A binder for this site on 50S ribosomal protein L29, from an unclassified member of candidate division NC10, has to solve two chemical problems in one small space. Methionine, leucine and proline offer nonpolar surface to cover, but right beside them lie glutamates, a glutamine and a threonine, which need hydrogen-bond partners wherever water is displaced. The binder here is a nanobody (VHH). All structures and outcomes below are computed predictions, and measurements at the bench might disagree.

Target sequence: MAGIPGNPLGYARDIAEGNAPFTLLQLKMMTPEELKRVFANINIVLREVRTTAVVAHDIEGMRRRAHKLQRLNTALLLLGTHAKKLRIAL

Starting nanobody: EVQLVESGGRLVRTGGSLRLSCAASGSISSINTRGWFRQAPGKEREVVALISASGGSTWHADFVKGRFTISRDNAKNTVYLQMNSLKPEDTAVYYCAALDWGRQDPYWGQGTQVTVSS

This is the structural model for those sequences.
Amino acid sequence: MAGIPGNPLGYARDIAEGNAPFTLLQLKMMTPEELKRVFANINIVLREVRTTAVVAHDIEGMRRRAHKLQRLNTALLLLGTHAKKLRIAL
Amino acid sequence: EVQLVESGGRLVRTGGSLRLSCAASGSISSINTRGWFRQAPGKEREVVALISASGGSTWHADFVKGRFTISRDNAKNTVYLQMNSLKPEDTAVYYCAALDWGRQDPYWGQGTQVTVSS
């Protein structure tokens, strides 16, 4: 069920929707294994968003898709920078 | 709501040992990670060690590696920090923390003072 604590896929989807926080403070409170799982699931969601067709003339759909991509890519950048600082291989 | 209560902080000699405890109560089923932070006067709060909710994943900061060990007792909802080979630079207020990924800020305890004398 979505929303169960410790559900990295659901968390990644919430990040894409702008419904969950993803900041340095969150990252500092994640173990290496948690960081790896979140990283993997953000990439799963990123692929889902990239492969979803947007209907022609759906300007709002195109905007929503662009915002999701931006949020996910920003999250990957922040996570990658944090992992590099801690010398964690993702 | 999650409440965290630390205990065990006291004055110890250089080279000594100390065990800190952090009991959690309230809505703890939502917590992903528990951990210990410390803050010395005039310094920023820094992460010391982390443990996942399942207890299968841990991490320790380089400055405490080999000296401090985080562990947990799920039956008591308590996280421990075993601190060995203590040095004066370990003097700080130690805070336990718990993170729910859906929250912007972690839950924090009130802190316990650890003082390491020469």

Residues are numbered sequentially along each chain, without an antibody numbering scheme. In the starting model, binder T33, F37, L50, A97 and L99 surround target M29, while binder W101 in CDR3 covers a neighboring, largely nonpolar patch. Binder T33 and S57 add hydrogen bonds to target E34 and T31, respectively, and the CDR3 backbone bonds to target Q26. Every substitution is in the binder, and each variant is compared with the baseline, the best design up to that point.

The first variant is L50H+I51H+S57K, all in CDR2. L50 rests against target M29, M30 and T31, I51 grazes target T31, and S57 hydrogen-bonds to that threonine while touching target E33. By the score, the variant is far inferior. The model cannot place it reliably on the target. Losing both leucine packing and the serine hydroxyl could explain this, although the three effects cannot be separated.

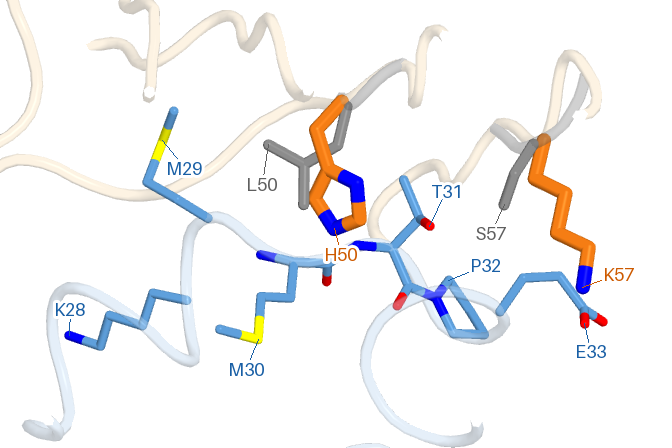
L50H and S57K laid onto the baseline pose near target K28 through E33, with old side chains gray, new ones orange and target residues blue. Here and below, any dashes link polar atoms that lie close in one sampled model; a bond that most other predictions lack is treated as absent in the text.

L50E changes only the leucine that covers target M29, M30 and T31. This variant is far inferior by the score, and no dependable binding geometry emerges. Glutamate is costly to strip of water, and these neutral neighbors offer no opposite charge, so the position probably needs a nonpolar side chain.

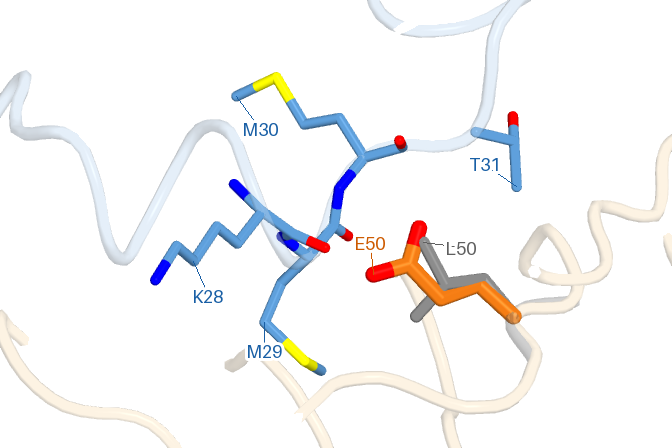
L50E overlaid on the baseline pose, beside target K28, M29, M30 and T31.

In CDR3, Q104Y replaces a glutamine that hydrogen-bonds to target Q26 through its backbone. The score rates it far inferior, with its placement left uncertain. Tyrosine has the same backbone atoms available for that bond, so the trouble may be a large, rigid ring that shifts the loop.

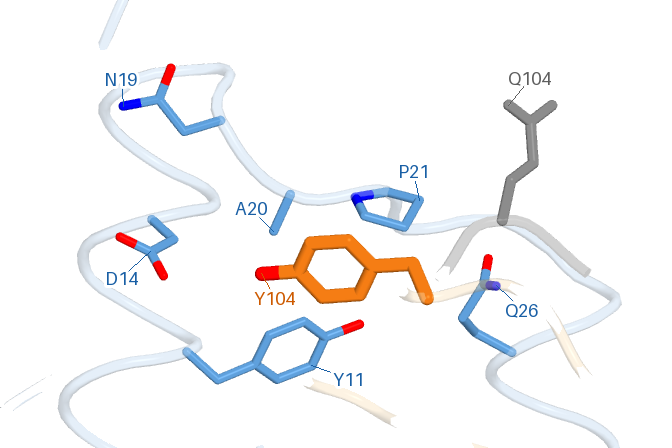
Q104Y laid onto the baseline pose, with target Y11, P21 and Q26 among the residues drawn.

L50R+I51D+W101L alters two loops. L50 lies against target M29 through T31, I51 brushes target T31, and W101 spans target G6, P8, Y11, M30, E34 and V38. The result is far inferior by the score and yields no trustworthy complex. Arginine brings charge to the position that did not tolerate glutamate, and leucine can cover much less surface than tryptophan. Either may contribute, as may the new aspartate.

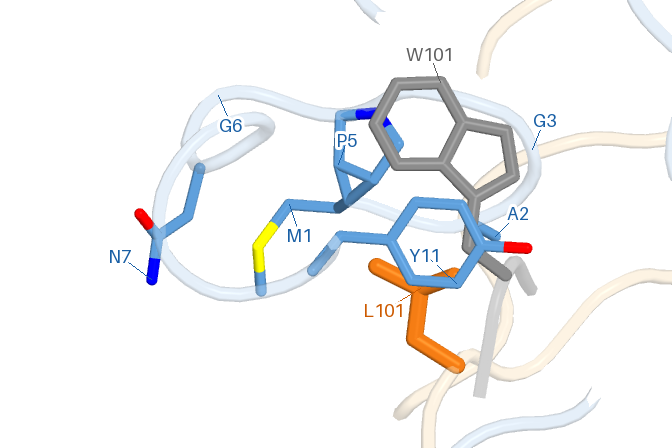
Close-up of W101L with target residues including P5, G6, N7 and Y11.

S30R+T33R+W101F pairs two CDR1 arginines with a smaller aromatic ring on the tryptophan's patch. S30 just reaches target P5, whereas T33 leans on target M29 and hydrogen-bonds to its backbone and to target E34. By the score, this combination is inferior, and its contacts cannot be assigned with confidence. Arginine might seem a natural partner for a glutamate, but it is probably too long to reproduce threonine's close-range bonds. The other two substitutions could share responsibility.

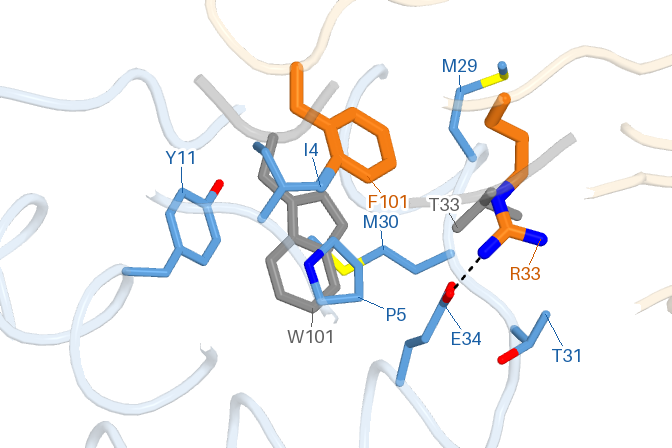
W101F and T33R, shown with target P5, Y11, M29, M30, T31 and E34.

A53V+A98R+G102I enlarges three small residues. A53 in CDR2 lightly touches target E34, while A98 and G102 in CDR3 skim target M29 and P21, respectively. The variant proves far inferior by the score, without a settled position on the target. Light contact does not guarantee spare room: small residues may let a loop pack against its own framework or, in glycine's case, take an unusual turn.

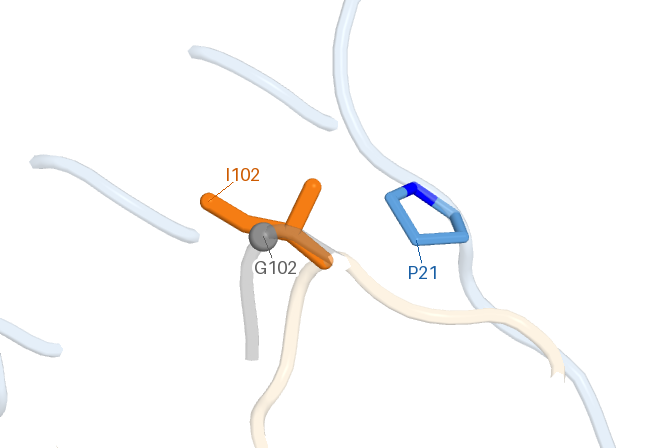
G102I superimposed on the baseline pose next to target P21.

S57R acts alone on the CDR2 serine that bonds to target T31 and sits against target E33. It is far inferior by the score. No reliable arrangement is predicted, so there is no evidence of a salt bridge to the glutamate. A short hydrogen-bonding group seems to matter more here than complementary charge.

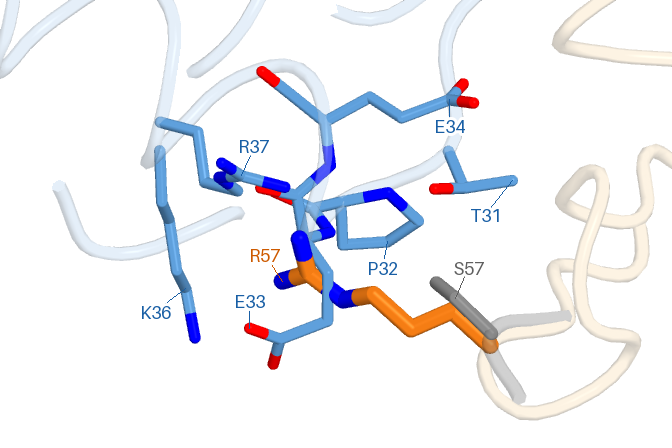
S57R laid onto the baseline pose near target T31, P32, E33, E34, K36 and R37.

S57V gives the same serine's place, beside target T31 and E33, to a compact nonpolar residue. The score again comes out far inferior, and the binding geometry is unresolved. Valine is much smaller than arginine or lysine, so length alone is an unlikely explanation. All three lack serine's hydroxyl, which points to its bond with target T31.

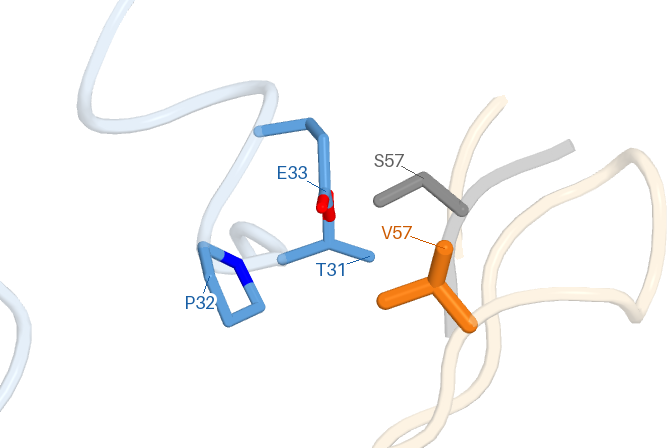
S57V beside target T31, P32 and E33.

S30A+I51T+T58F changes residues with only glancing contacts: S30 in CDR1 with target P5, I51 in CDR2 with target T31, and T58, also in CDR2, with target T31 and P32. This set is far inferior by the score and cannot be positioned with confidence. Such faint contacts do not explain so large a loss.

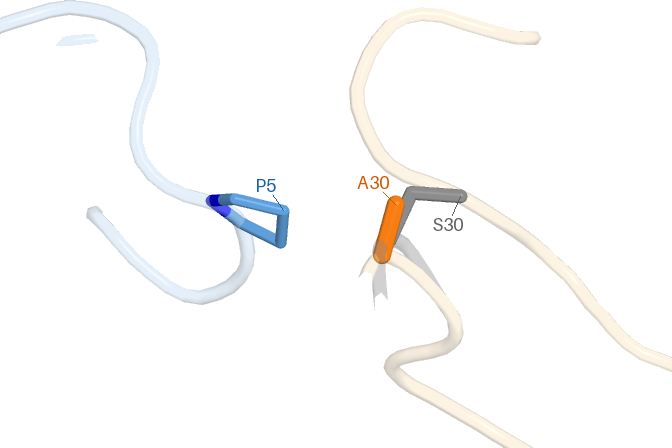
S30A overlaid on the baseline pose near target P5.

D105T removes a negative charge from a CDR3 position that has no consistent contact with the target. By the score, it is about level with the baseline. The threonine only grazes target L25, which suggests that this side chain contributes little to the interface. The substitution is not kept.

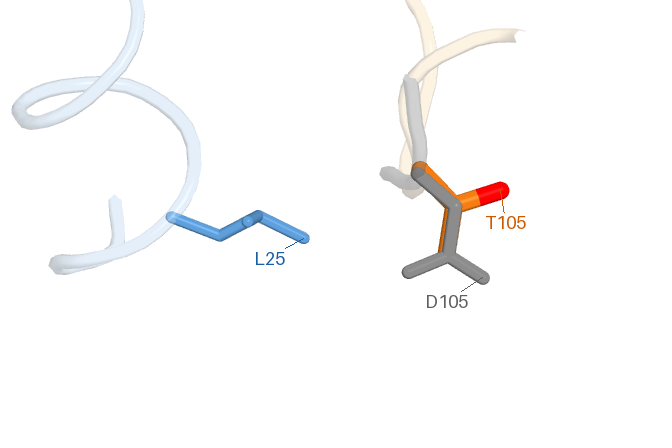
Close-up of D105T with target L25.

W101R+R103S+D105T combines that substitution with two others in CDR3. W101 covers the patch around target Y11, M30 and V38, and the backbone of R103 bonds to target Q26. The combination is far inferior by the score, with no convincing fit to the target. Since D105T alone makes little difference, suspicion falls on the other two, particularly the exchange of a broad ring for a charged chain on mostly nonpolar surface.

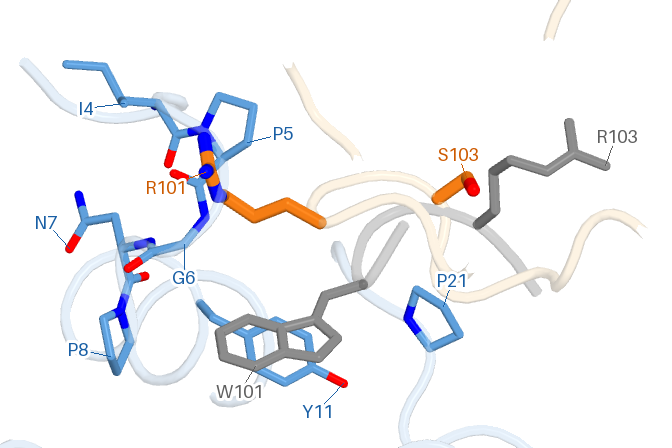
W101R and R103S laid onto the baseline pose, with target I4 through P8, Y11 and P21.

G55D adds an acidic side chain in CDR2, where the glycine makes no lasting target contact. The variant is far superior by the score and becomes the baseline. D55 lies against target R37 and forms a salt bridge with it. Nearby, binder S52 now touches and hydrogen-bonds to target E34, and binder S54 meets target P5. The added side chain probably helps seat the whole loop, so the predicted benefit may extend beyond the charge pair.

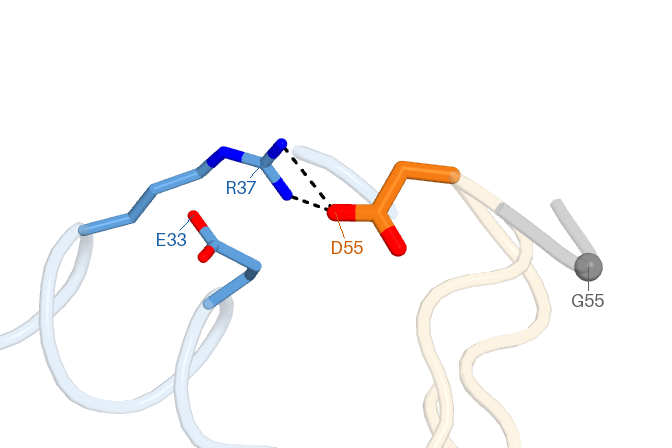
G55D with target E33 and R37, the previous binder laid onto the new pose.

With D55 in place, R103F replaces the CDR3 arginine whose backbone bonds to target Q26. The score marks it as far inferior, and the model finds no secure placement. A backbone contact does not account for this sensitivity to the side chain, though an exposed aromatic ring might favor a different loop shape.

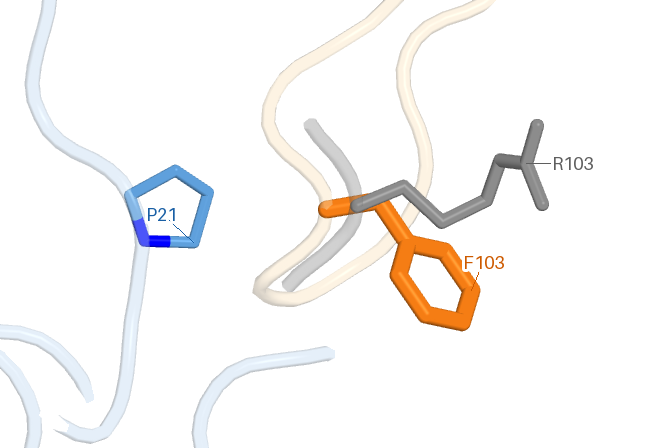
R103F superimposed on the baseline pose beside target P21.

R34V+D55S+Q104P touches all three loops. Binder R34 in CDR1 has no stable target contact, D55 pairs with target R37, and Q104 bonds through its backbone to target Q26. This variant is superior by the score, and all three substitutions enter the baseline. V34 brushes target M29, S55 hydrogen-bonds to target E33 in place of the salt bridge, and P104 rests on target P21. Binder S57 also gains a bond to target E33, and the backbone of binder W101 gains one to target Q26. Proline may hold CDR3 in a useful shape without tyrosine's bulk, while serine keeps CDR2 attached through a different partner. No single substitution can be given the credit.

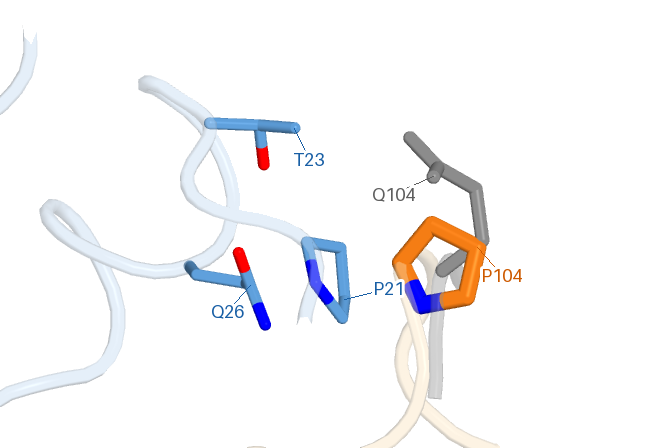
Q104P shown with target P21, T23 and Q26.

A98V adds two methyl groups to the CDR3 alanine at the fringe of target M29. By the score, it is far inferior. Valine still only skims the methionine, but contacts farther along the loop change. Binder W101 loses target P8 and its backbone bond to target Q26, while binder P104 leaves target P21 and bonds to that glutamine through its own backbone. Extra bulk at the loop's base probably displaces the rest, a reading consistent with the earlier variant containing A98R.

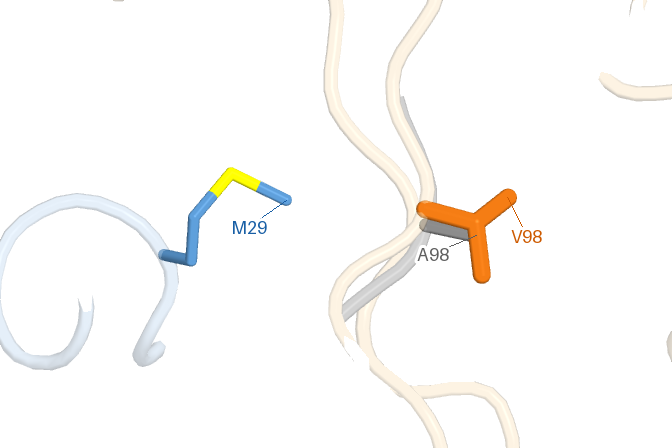
Close-up of A98V with target M29.

S52T+S55D+W101F changes two CDR2 serines and the CDR3 tryptophan. S52 and S55 hydrogen-bond to target E34 and E33, respectively. W101 covers target P8, Y11, M30, E34 and V38, and its backbone bonds to target Q26. The variant is far inferior by the score and has no well-defined binding mode. Aspartate at position 55 was helpful earlier, so the branched threonine or the smaller ring is a likelier cause, although aspartate may suit this baseline less well.

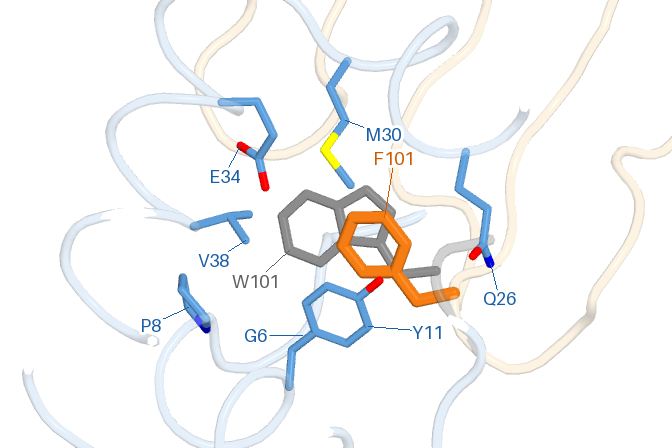
W101F among target G6, P8, Y11, Q26, M30, E34 and V38.

The best design overall carries R34V+G55S+Q104P relative to the start. It is far superior to the starting nanobody by the score, and its interface is predicted with moderate confidence.

Final nanobody: EVQLVESGGRLVRTGGSLRLSCAASGSISSINTVGWFRQAPGKEREVVALISASSGSTWHADFVKGRFTISRDNAKNTVYLQMNSLKPEDTAVYYCAALDWGRPDPYWGQGTQVTVSS

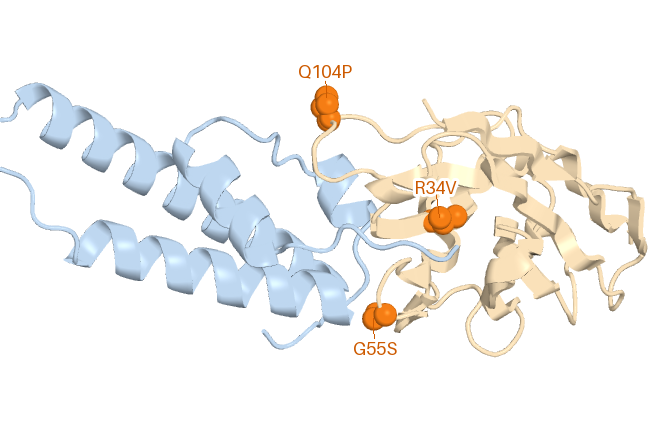
The whole final complex, with the target pale blue, the binder pale orange, and the side chains from R34V+G55S+Q104P as orange spheres.

For this target, the predictions favor a largely nonpolar enclosure around target M29, built from binder T33, F37, L50, A97, L99 and P106, with tryptophan at binder position 101 covering the adjacent patch. Every variant lacking that tryptophan is inferior, though each also carries other substitutions. Along target T31, E33 and E34, the models favor short hydroxyl-bearing side chains: threonine at binder position 33 and serines at 52, 55 and 57. Position 55 can alternatively use aspartate to reach target R37. In CDR3, they favor a backbone that can bond to target Q26, with alanine at binder position 98 and, as part of a combined change, proline at 104 against target P21.

The same predictions argue against charge at binder position 50, loss of the hydroxyl at 57, added bulk at 98, and aromatic rings at 103 or 104. They favor preserving the closely fitted center and extending it with compact side chains at the edges.